Nanobody variants against an FeS cluster biogenesis protein

How can a binder cover oily side chains when charged groups lie right beside them? Burying the former is generally favorable, while stripping water from the latter has a cost. This site on an FeS cluster biogenesis domain-containing protein from Alphaproteobacteria poses that problem, with a partly hydrophobic helix, acidic neighbors, nearby strands and a glycine-rich loop.

Target sequence: MDKNIEITSNAQAHIAQVLKIDKARYFRITVLGGGCAGFQYKFDFDNSRNKDDIIIKSEKIEVIIDEISLNLIKGSKIDYVNELIGSSFKITNPQASSSCGCGTSFSI

Starting nanobody: QLQLVESGGGLVQAGGSLRLSCTASGSTMQMGWFRQGPGKEREFVAVIGVSSGNMYYVDSVKGRFTISRDNAKNTLYLQMNSLKSEDTAVYYCAALEESYSNRLYWGKGTRVTVSS

Modelled complex:
């Protein structure tokens, strides 16, 4: 069964730049309980993988994610947007029934 | 190393109930259940956030299975009601460790067989 996370060209380009600056190899995605809507995205830039990490290779970057988190975020689109007040990741998760205004928390 | 110990598997008739337990040896951020039926890939069943209590289930078990946790005992439960033959599987506990490693750990599994 395919793991279906879309990371846009804008997001990949931004992540690749941060990975280069930080001298890190992997973009880690974790979905945790908590936040204003009940589940919360956490993003990290790591040099190493955990034993049971799932690796998702895209054109410009490698993503690592644990299997619980993958099941909570699959089908999502991750974009990086530039707005007047700043730039941020925007996550569209089809499993979410609501999201917090910050865009980093959601409920299912 | 976080250790996860499952119990409660067994043989049960269709329509029956079974309660699985999983005790964790240390602090966790999220805990969940997966299962692997005969000849099938391992599949997600349910997850609970340890501090939030938020729950998510795969569609095939909604309304029949309930995930819960006893924080004092550091124990995860899966109450399985209205069991069907397709629920036959080895059930695995999984937990995301609360350490800065964010590592996912797996139990050895407990067997559930649903007979008609």
């Amino acid at each position: 069964m395919d793991k279906n996370i879309e990371i846009t060209s804008n997001a990949q380009a931004h992540i690749a730049q941060v990975l280069k600056i930080d001298k890190a190899r992997y973009f880690r995605i974790t979905v945790l309980g908590g936040g204003c809507a009940g589940f919360q995205y956490k993003f990290d830039f790591d040099n190493s993988r955990n034993k049971d990490d799932i690796i998702i290779k895209s054109e410009k970057i490698e993503v690592i994610i644990d299997e619980i988190s993958l099941n909570l975020i699959k089908g999502s689109k991750i974009d990086y947007v530039n707005e007047l007040i700043g730039s941020s990741f925007k996550i569209t998760n089809p499993q979410a029934s609501s999201s917090c205004g910050c865009g980093t928390s959601f409920s299912i | 190393q976080l250790q996860l110990v499952e119990s409660g598997g067994g043989l049960v008739q269709a329509g029956g109930s079974l309660r699985l337990s999983c005790t964790a040896s240390g602090s966790t951020m999220q805990m969940g259940w997966f299962r692997q039926g005969p000849g099938k890939e391992r599949e997600f069943v349910a997850v609970i956030g340890v501090s939030s209590g938020n729950m998510y289930y795969v569609d095939s078990v909604k309304g029949r299975f309930t995930i819960s946790r006893d924080n004092a005992k550091n124990t995860l439960y899966l109450q399985m009601n209205s069991l069907k033959s397709e629920d036959t599987a080895v059930y695995y506990c999984a937990a995301l460790e609360e350490s800065y490693s964010n590592r996912l750990y797996w139990g050895k599994g407990t067997r559930v067989t649903v007979s008609s």

All structures and binding effects here are computed predictions, not experimental measurements. Residues are numbered sequentially along each chain, without an antibody numbering scheme, and belong to the binder unless assigned to the target. Each variant is compared with the baseline, the best design up to that point.

1. What does G32V+R103P do to the starting design? Result: It is predicted to impair binding severely. Gly32 only grazes target Ile68, as Arg103 does target Asn50, yet the variant cannot be placed reliably on the target. Valine adds bulk where there was no side chain and proline restricts the backbone, so either might distort the binder, but their effects cannot be separated.

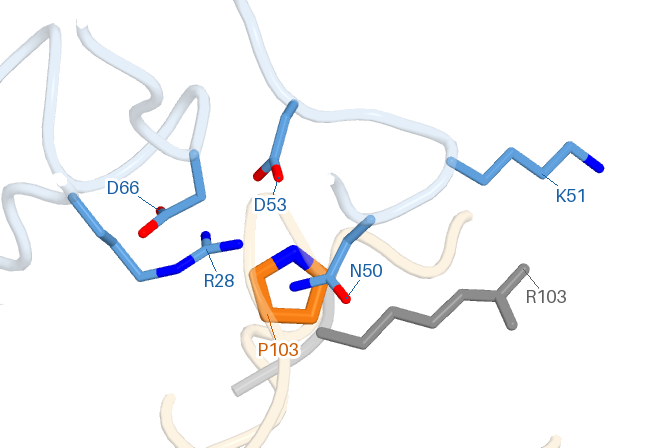
R103P laid onto the baseline's pose, with the old side chain in gray, the new one in orange and target residues, including Arg28, Asn50 and Asp66, in blue. Only one of the repeated predictions is pictured each time, with dashes for its possible hydrogen bonds; a bond that most other predictions lack is treated as absent in the text.

2. How does R103Y fare alone? Result: This mutation is expected to hurt binding badly. With an aromatic ring replacing the flexible, positive arginine, no dependable binding geometry emerges. The faint contact between Arg103 and target Asn50 does not explain so large an effect.

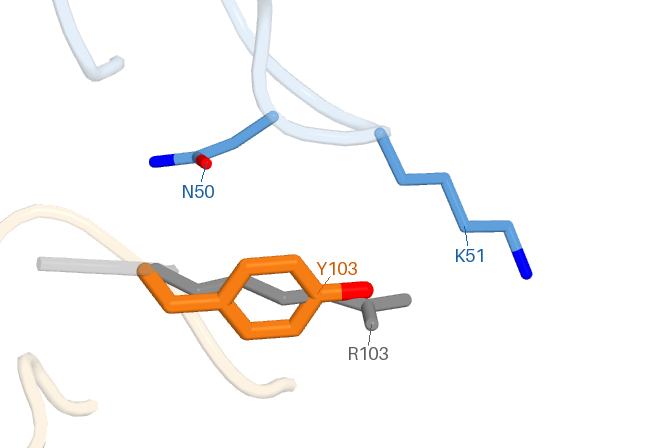
R103Y beside target Asn50 and Lys51.

3. What about M29E? Result: It is predicted to improve binding and becomes the baseline. Glu29 rests against target Leu32, as methionine did. Elsewhere, Asn102 gains a hydrogen bond to target Lys42, while Gln30 loses one to the backbone of target Gly33. The benefit may be indirect, since the contact at position 29 offers no clear reason for it.

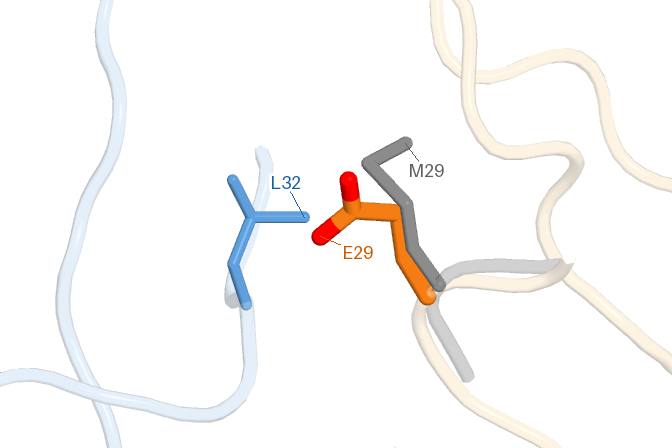
M29E next to target Leu32.

4. What follows from Y56A+A95S+Y100V? Result: The trio is predicted to diminish binding. Tyr56 lies against target Leu72, Gln95 and Ile108 and hydrogen-bonds to that glutamine, whereas alanine reaches only the isoleucine. Val100 lacks the backbone hydrogen bond that Tyr100 makes to target Lys42, and position 95 still just brushes target Ile68. Asn102 also switches its hydrogen bond to target Thr30. Losing either tyrosine could account for the decline.

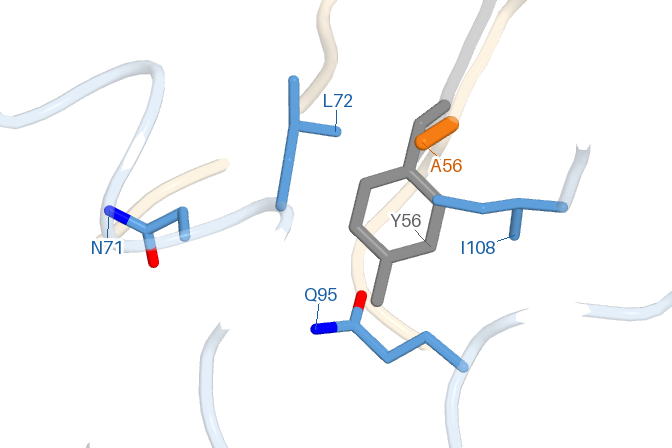
Y56A with target Asn71, Leu72, Gln95 and Ile108.

5. How does Y56H+L96I compare with the baseline? Result: The pair is expected to hurt binding. His56 keeps the hydrogen bond to target Gln95 and still meets target Leu72 and Ile108, but no longer nestles against the glutamine. Ile96 retains leucine's contact with target Asp66 and adds target Ile68. The smaller ring or the altered branching may fit less well, though these modest contact changes leave the cause open.

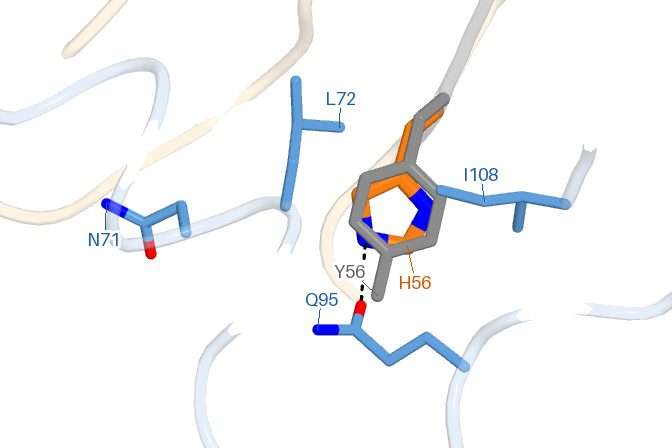
Y56H among target Asn71, Leu72, Gln95 and Ile108.

6. What is the effect of V47M+L104N? Result: The mutations are predicted to diminish binding sharply. In the baseline, Val47 covers Ile68 and Leu72 on the target helix, and Leu104 lies across target Asp66, Glu67 and Ile68. The variant has no trustworthy docked arrangement. Polar asparagine may be poor cover for the target's isoleucine, although methionine could also contribute.

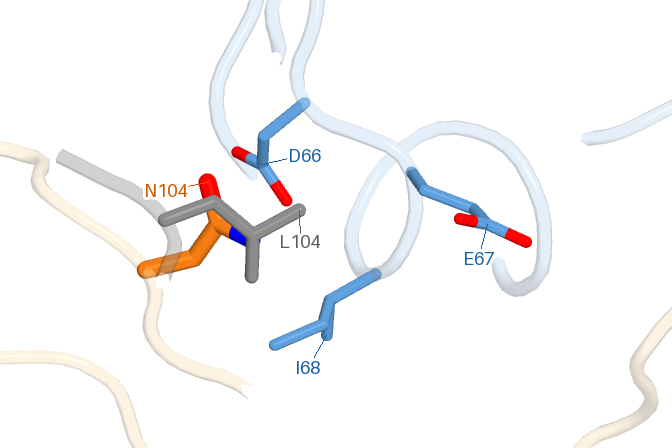
L104N facing target Asp66, Glu67 and Ile68.

7. What happens with L96V+L104I, which keeps both side chains aliphatic? Result: It is predicted to impair binding greatly. Both leucines touch target Asp66, with Leu104 extending onto the helix, and their replacement leaves the binder's placement uncertain. Valine and isoleucine branch closer to the backbone than leucine, which suggests that shape matters here as well as hydrophobicity.

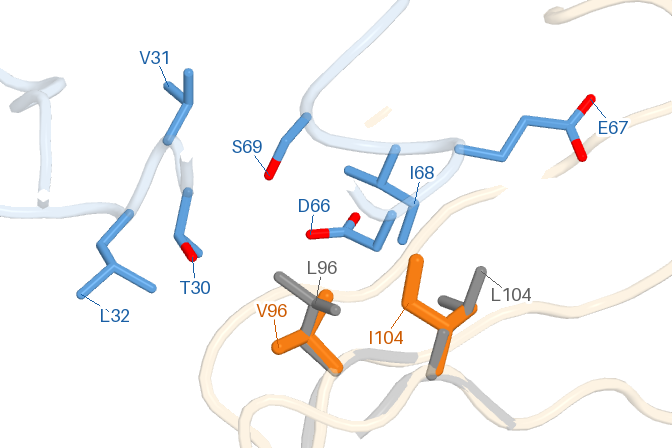
L96V+L104I laid onto the baseline's pose, near target Leu32, Asp66, Glu67 and Ile68.

8. How does N54D+L96F+L104K turn out? Result: This combination is expected to hurt binding severely. Baseline Asn54 sits against target Gly38 and Phe39, and the two leucines meet the start of the target helix. No credible complex remains for comparison. Two new charges and a bulky ring arrive together, so lysine beside hydrophobic target Ile68 is only one possible cause.

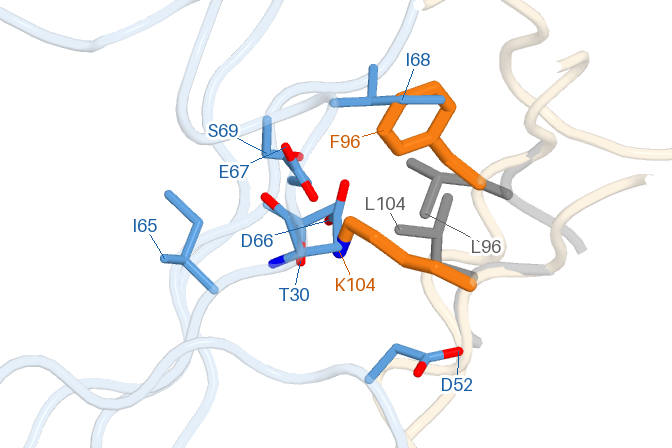
L96F+L104K superimposed on the baseline's pose, with target Asp66, Glu67, Ile68 and Ser69.

9. What comes of Y56L+A94W? Result: It is predicted to impair binding. The binder adopts a different pose: Leu56 meets target Leu32, leaving tyrosine's former partners, while position 94 moves from target Ile68 to target Ile108. The bulk of tryptophan, the loss of tyrosine's anchoring ring and hydroxyl, or both may drive the rearrangement.

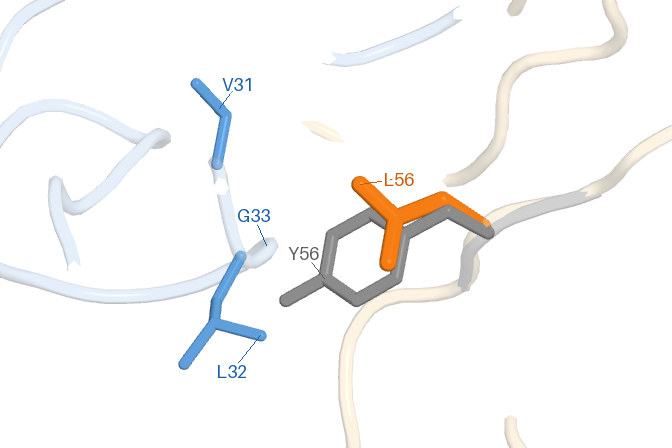
Y56L near target Val31, Leu32 and Gly33, with the old binder laid onto the new pose.

10. What does R103N do by itself? Result: Binding is predicted to diminish greatly. Arg103 leans on target Asn50 in this baseline, and with the shorter, neutral asparagine the binder finds no convincing position. Arginine's reach or charge may matter, or it may support its own loop, but this contact alone cannot settle which.

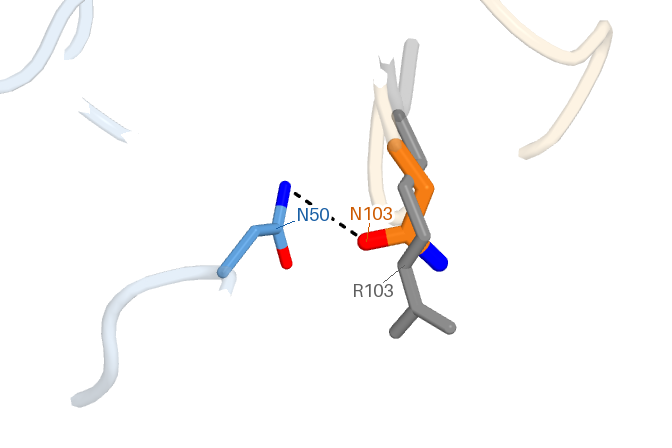
R103N alongside target Asn50.

11. Where does A95F+L104T lead? Result: The pair is expected to hurt binding heavily. Ala95 scarcely reaches target Ile68, while Leu104 spans target Asp66 through Ile68, and the variant cannot be docked with confidence. Phenylalanine may crowd a small space, and threonine may be too short and polar to stand in for leucine.

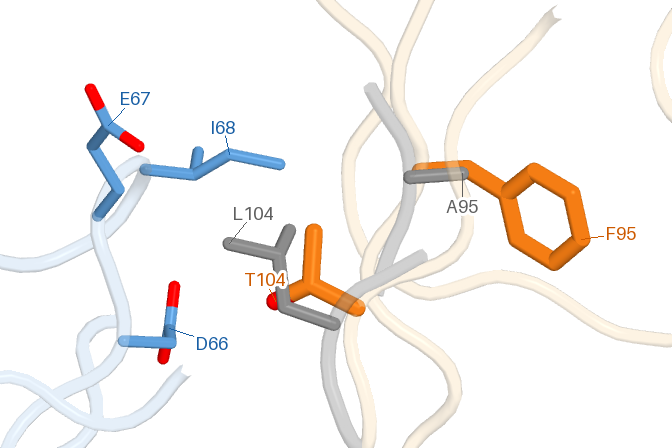
A95F+L104T opposite target Asp66, Glu67 and Ile68.

12. And N102Y+R103S? Result: This variant is predicted to diminish binding. Tyr102 spreads over target Thr30, Leu32 and Lys42 but gives up asparagine's hydrogen bond to the lysine. Ser103 hardly reaches target Asn50. Broader coverage apparently fails to offset these losses, although a defined pose survives here without Arg103.

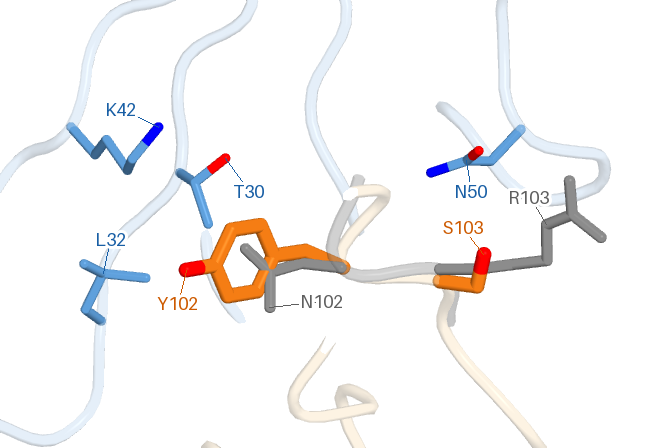
N102Y+R103S with target Thr30, Leu32, Lys42 and Asn50.

13. How does the design respond to V47Y+L96R? Result: The pair is predicted to boost binding and is carried forward. Where leucine simply touched target Asp66, Arg96 forms a salt bridge with it, hydrogen-bonds to target Ser69 and meets target Leu32. Tyr47 keeps valine's helix contacts and adds target Phe39. Meanwhile, Asn102 trades its bond to target Lys42 for contacts with target Arg28 and Asn50. Giving the aspartate a positive partner is a plausible source of the gain, but neither mutation is tested alone.

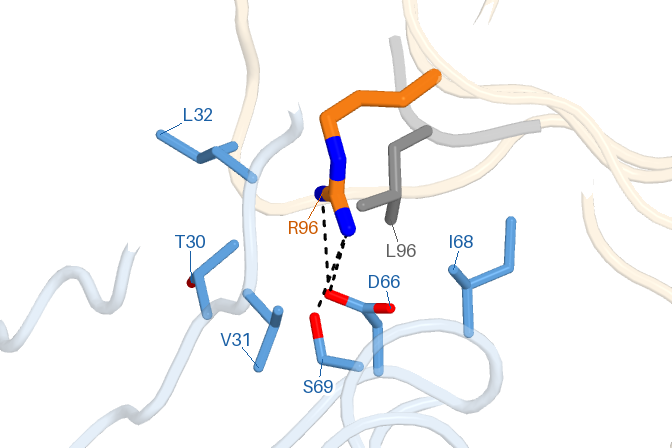
L96R amid target Leu32, Asp66, Ile68 and Ser69.

14. What does Q30I+N54A do to this baseline? Result: It is predicted to impair binding. Gln30 and Asn54 hydrogen-bond to the target backbone at Val31 and Gly38, respectively, which their nonpolar replacements cannot do. Ile30 instead touches target Gly33, Phe39 and Ile68, and Ala54 sits against target Gly38 and Phe39. Tyr47 loses contact with that phenylalanine and bonds to target Asn71, hinting that Ile30 and Tyr47 compete for space.

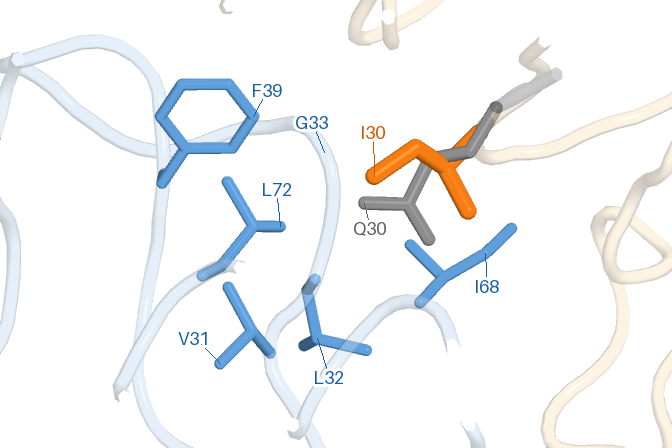
Q30I near target Val31, Gly33, Phe39 and Ile68.

15. What is the outcome of Y56M+R96E? Result: It is expected to hurt binding drastically. The baseline links Tyr56 to target Gln95 and Ile108, and Arg96 to target Asp66 and Ser69, but the variant yields no reliable complex. Glutamate would probably repel the aspartate, and methionine lacks tyrosine's ring and hydroxyl, so both may contribute.

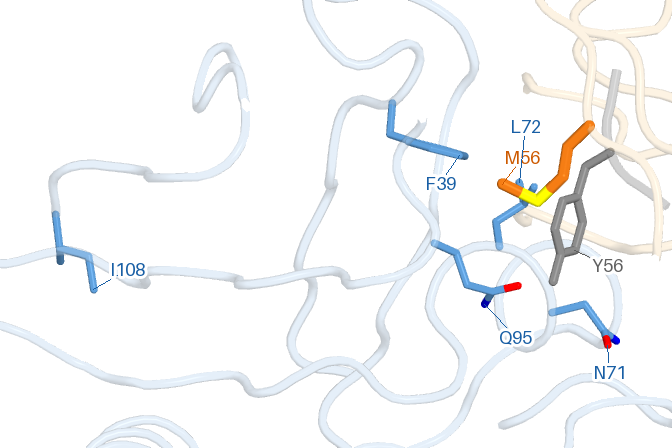
Y56M beside target Leu72, Gln95 and Ile108.

16. How does Q30L+Y47V+N54A fare? Result: The set is expected to help binding and becomes the baseline. Leu30 gives up glutamine's contacts with target Val31 and Leu32 to rest on target Ile68. The restored Val47 covers target Ile68 and Leu72, and Ala54 lies against target Gly38 and Phe39. Glu29 and Ser52 gain hydrogen bonds to the backbone of target Gly33, perhaps offsetting those lost with the amides. Since variant 14 also contains N54A, the different outcome points to positions 30 and 47, where leucine and valine may share the hydrophobic surface more comfortably.

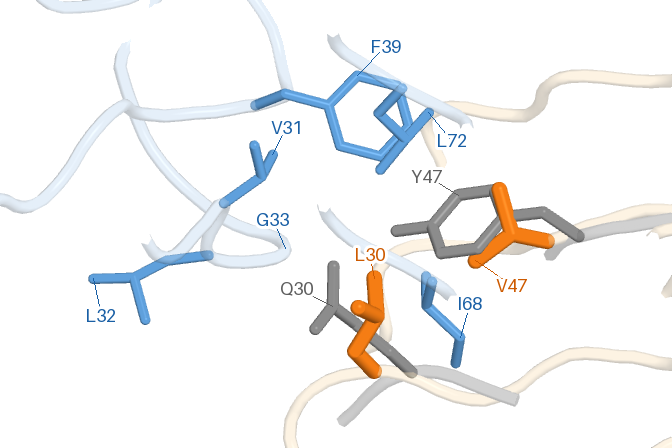
Q30L+Y47V with target Val31, Phe39, Ile68 and Leu72.

Variant 16 is the best design overall. It differs from the start by M29E+Q30L+N54A+L96R, which together are predicted to improve binding greatly, and its interface is modelled with confidence.

Final sequence: QLQLVESGGGLVQAGGSLRLSCTASGSTELMGWFRQGPGKEREFVAVIGVSSGAMYYVDSVKGRFTISRDNAKNTLYLQMNSLKSEDTAVYYCAAREESYSNRLYWGKGTRVTVSS

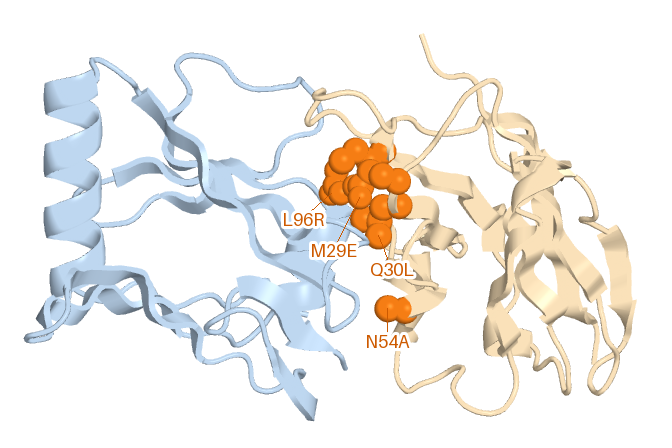
The whole final complex, with the target in pale blue, the binder in pale orange and side chains that differ from the start as orange spheres.

What does this target want from a binder? The predictions favor hydrophobic cover for target Ile68 and Leu72, supplied by Leu30, Phe34, Val47, Tyr56 and Leu104, with aromatic Phe44 and Trp106 flanking them on the helix. They also favor positive partners for the adjacent acids: Arg96 for target Asp66 and Arg42 for target Glu67. Tyr56 adds a hydrogen bond to target Gln95. Along the target's glycine-rich loop, the preferred design combines backbone hydrogen bonds from Glu29 and Ser52 with a small alanine at position 54.

The clearest thing to avoid is replacing Arg103, where single mutations are predicted to impair binding severely despite its sparse contacts. Every variant that replaces Tyr56 or Leu104 also fares worse, though always in company with other mutations. With the same caveat, the predictions disfavor an acid at position 96 and added bulk at Gly32, Ala94 or Ala95, and they suggest choosing the side chains at positions 30 and 47 together.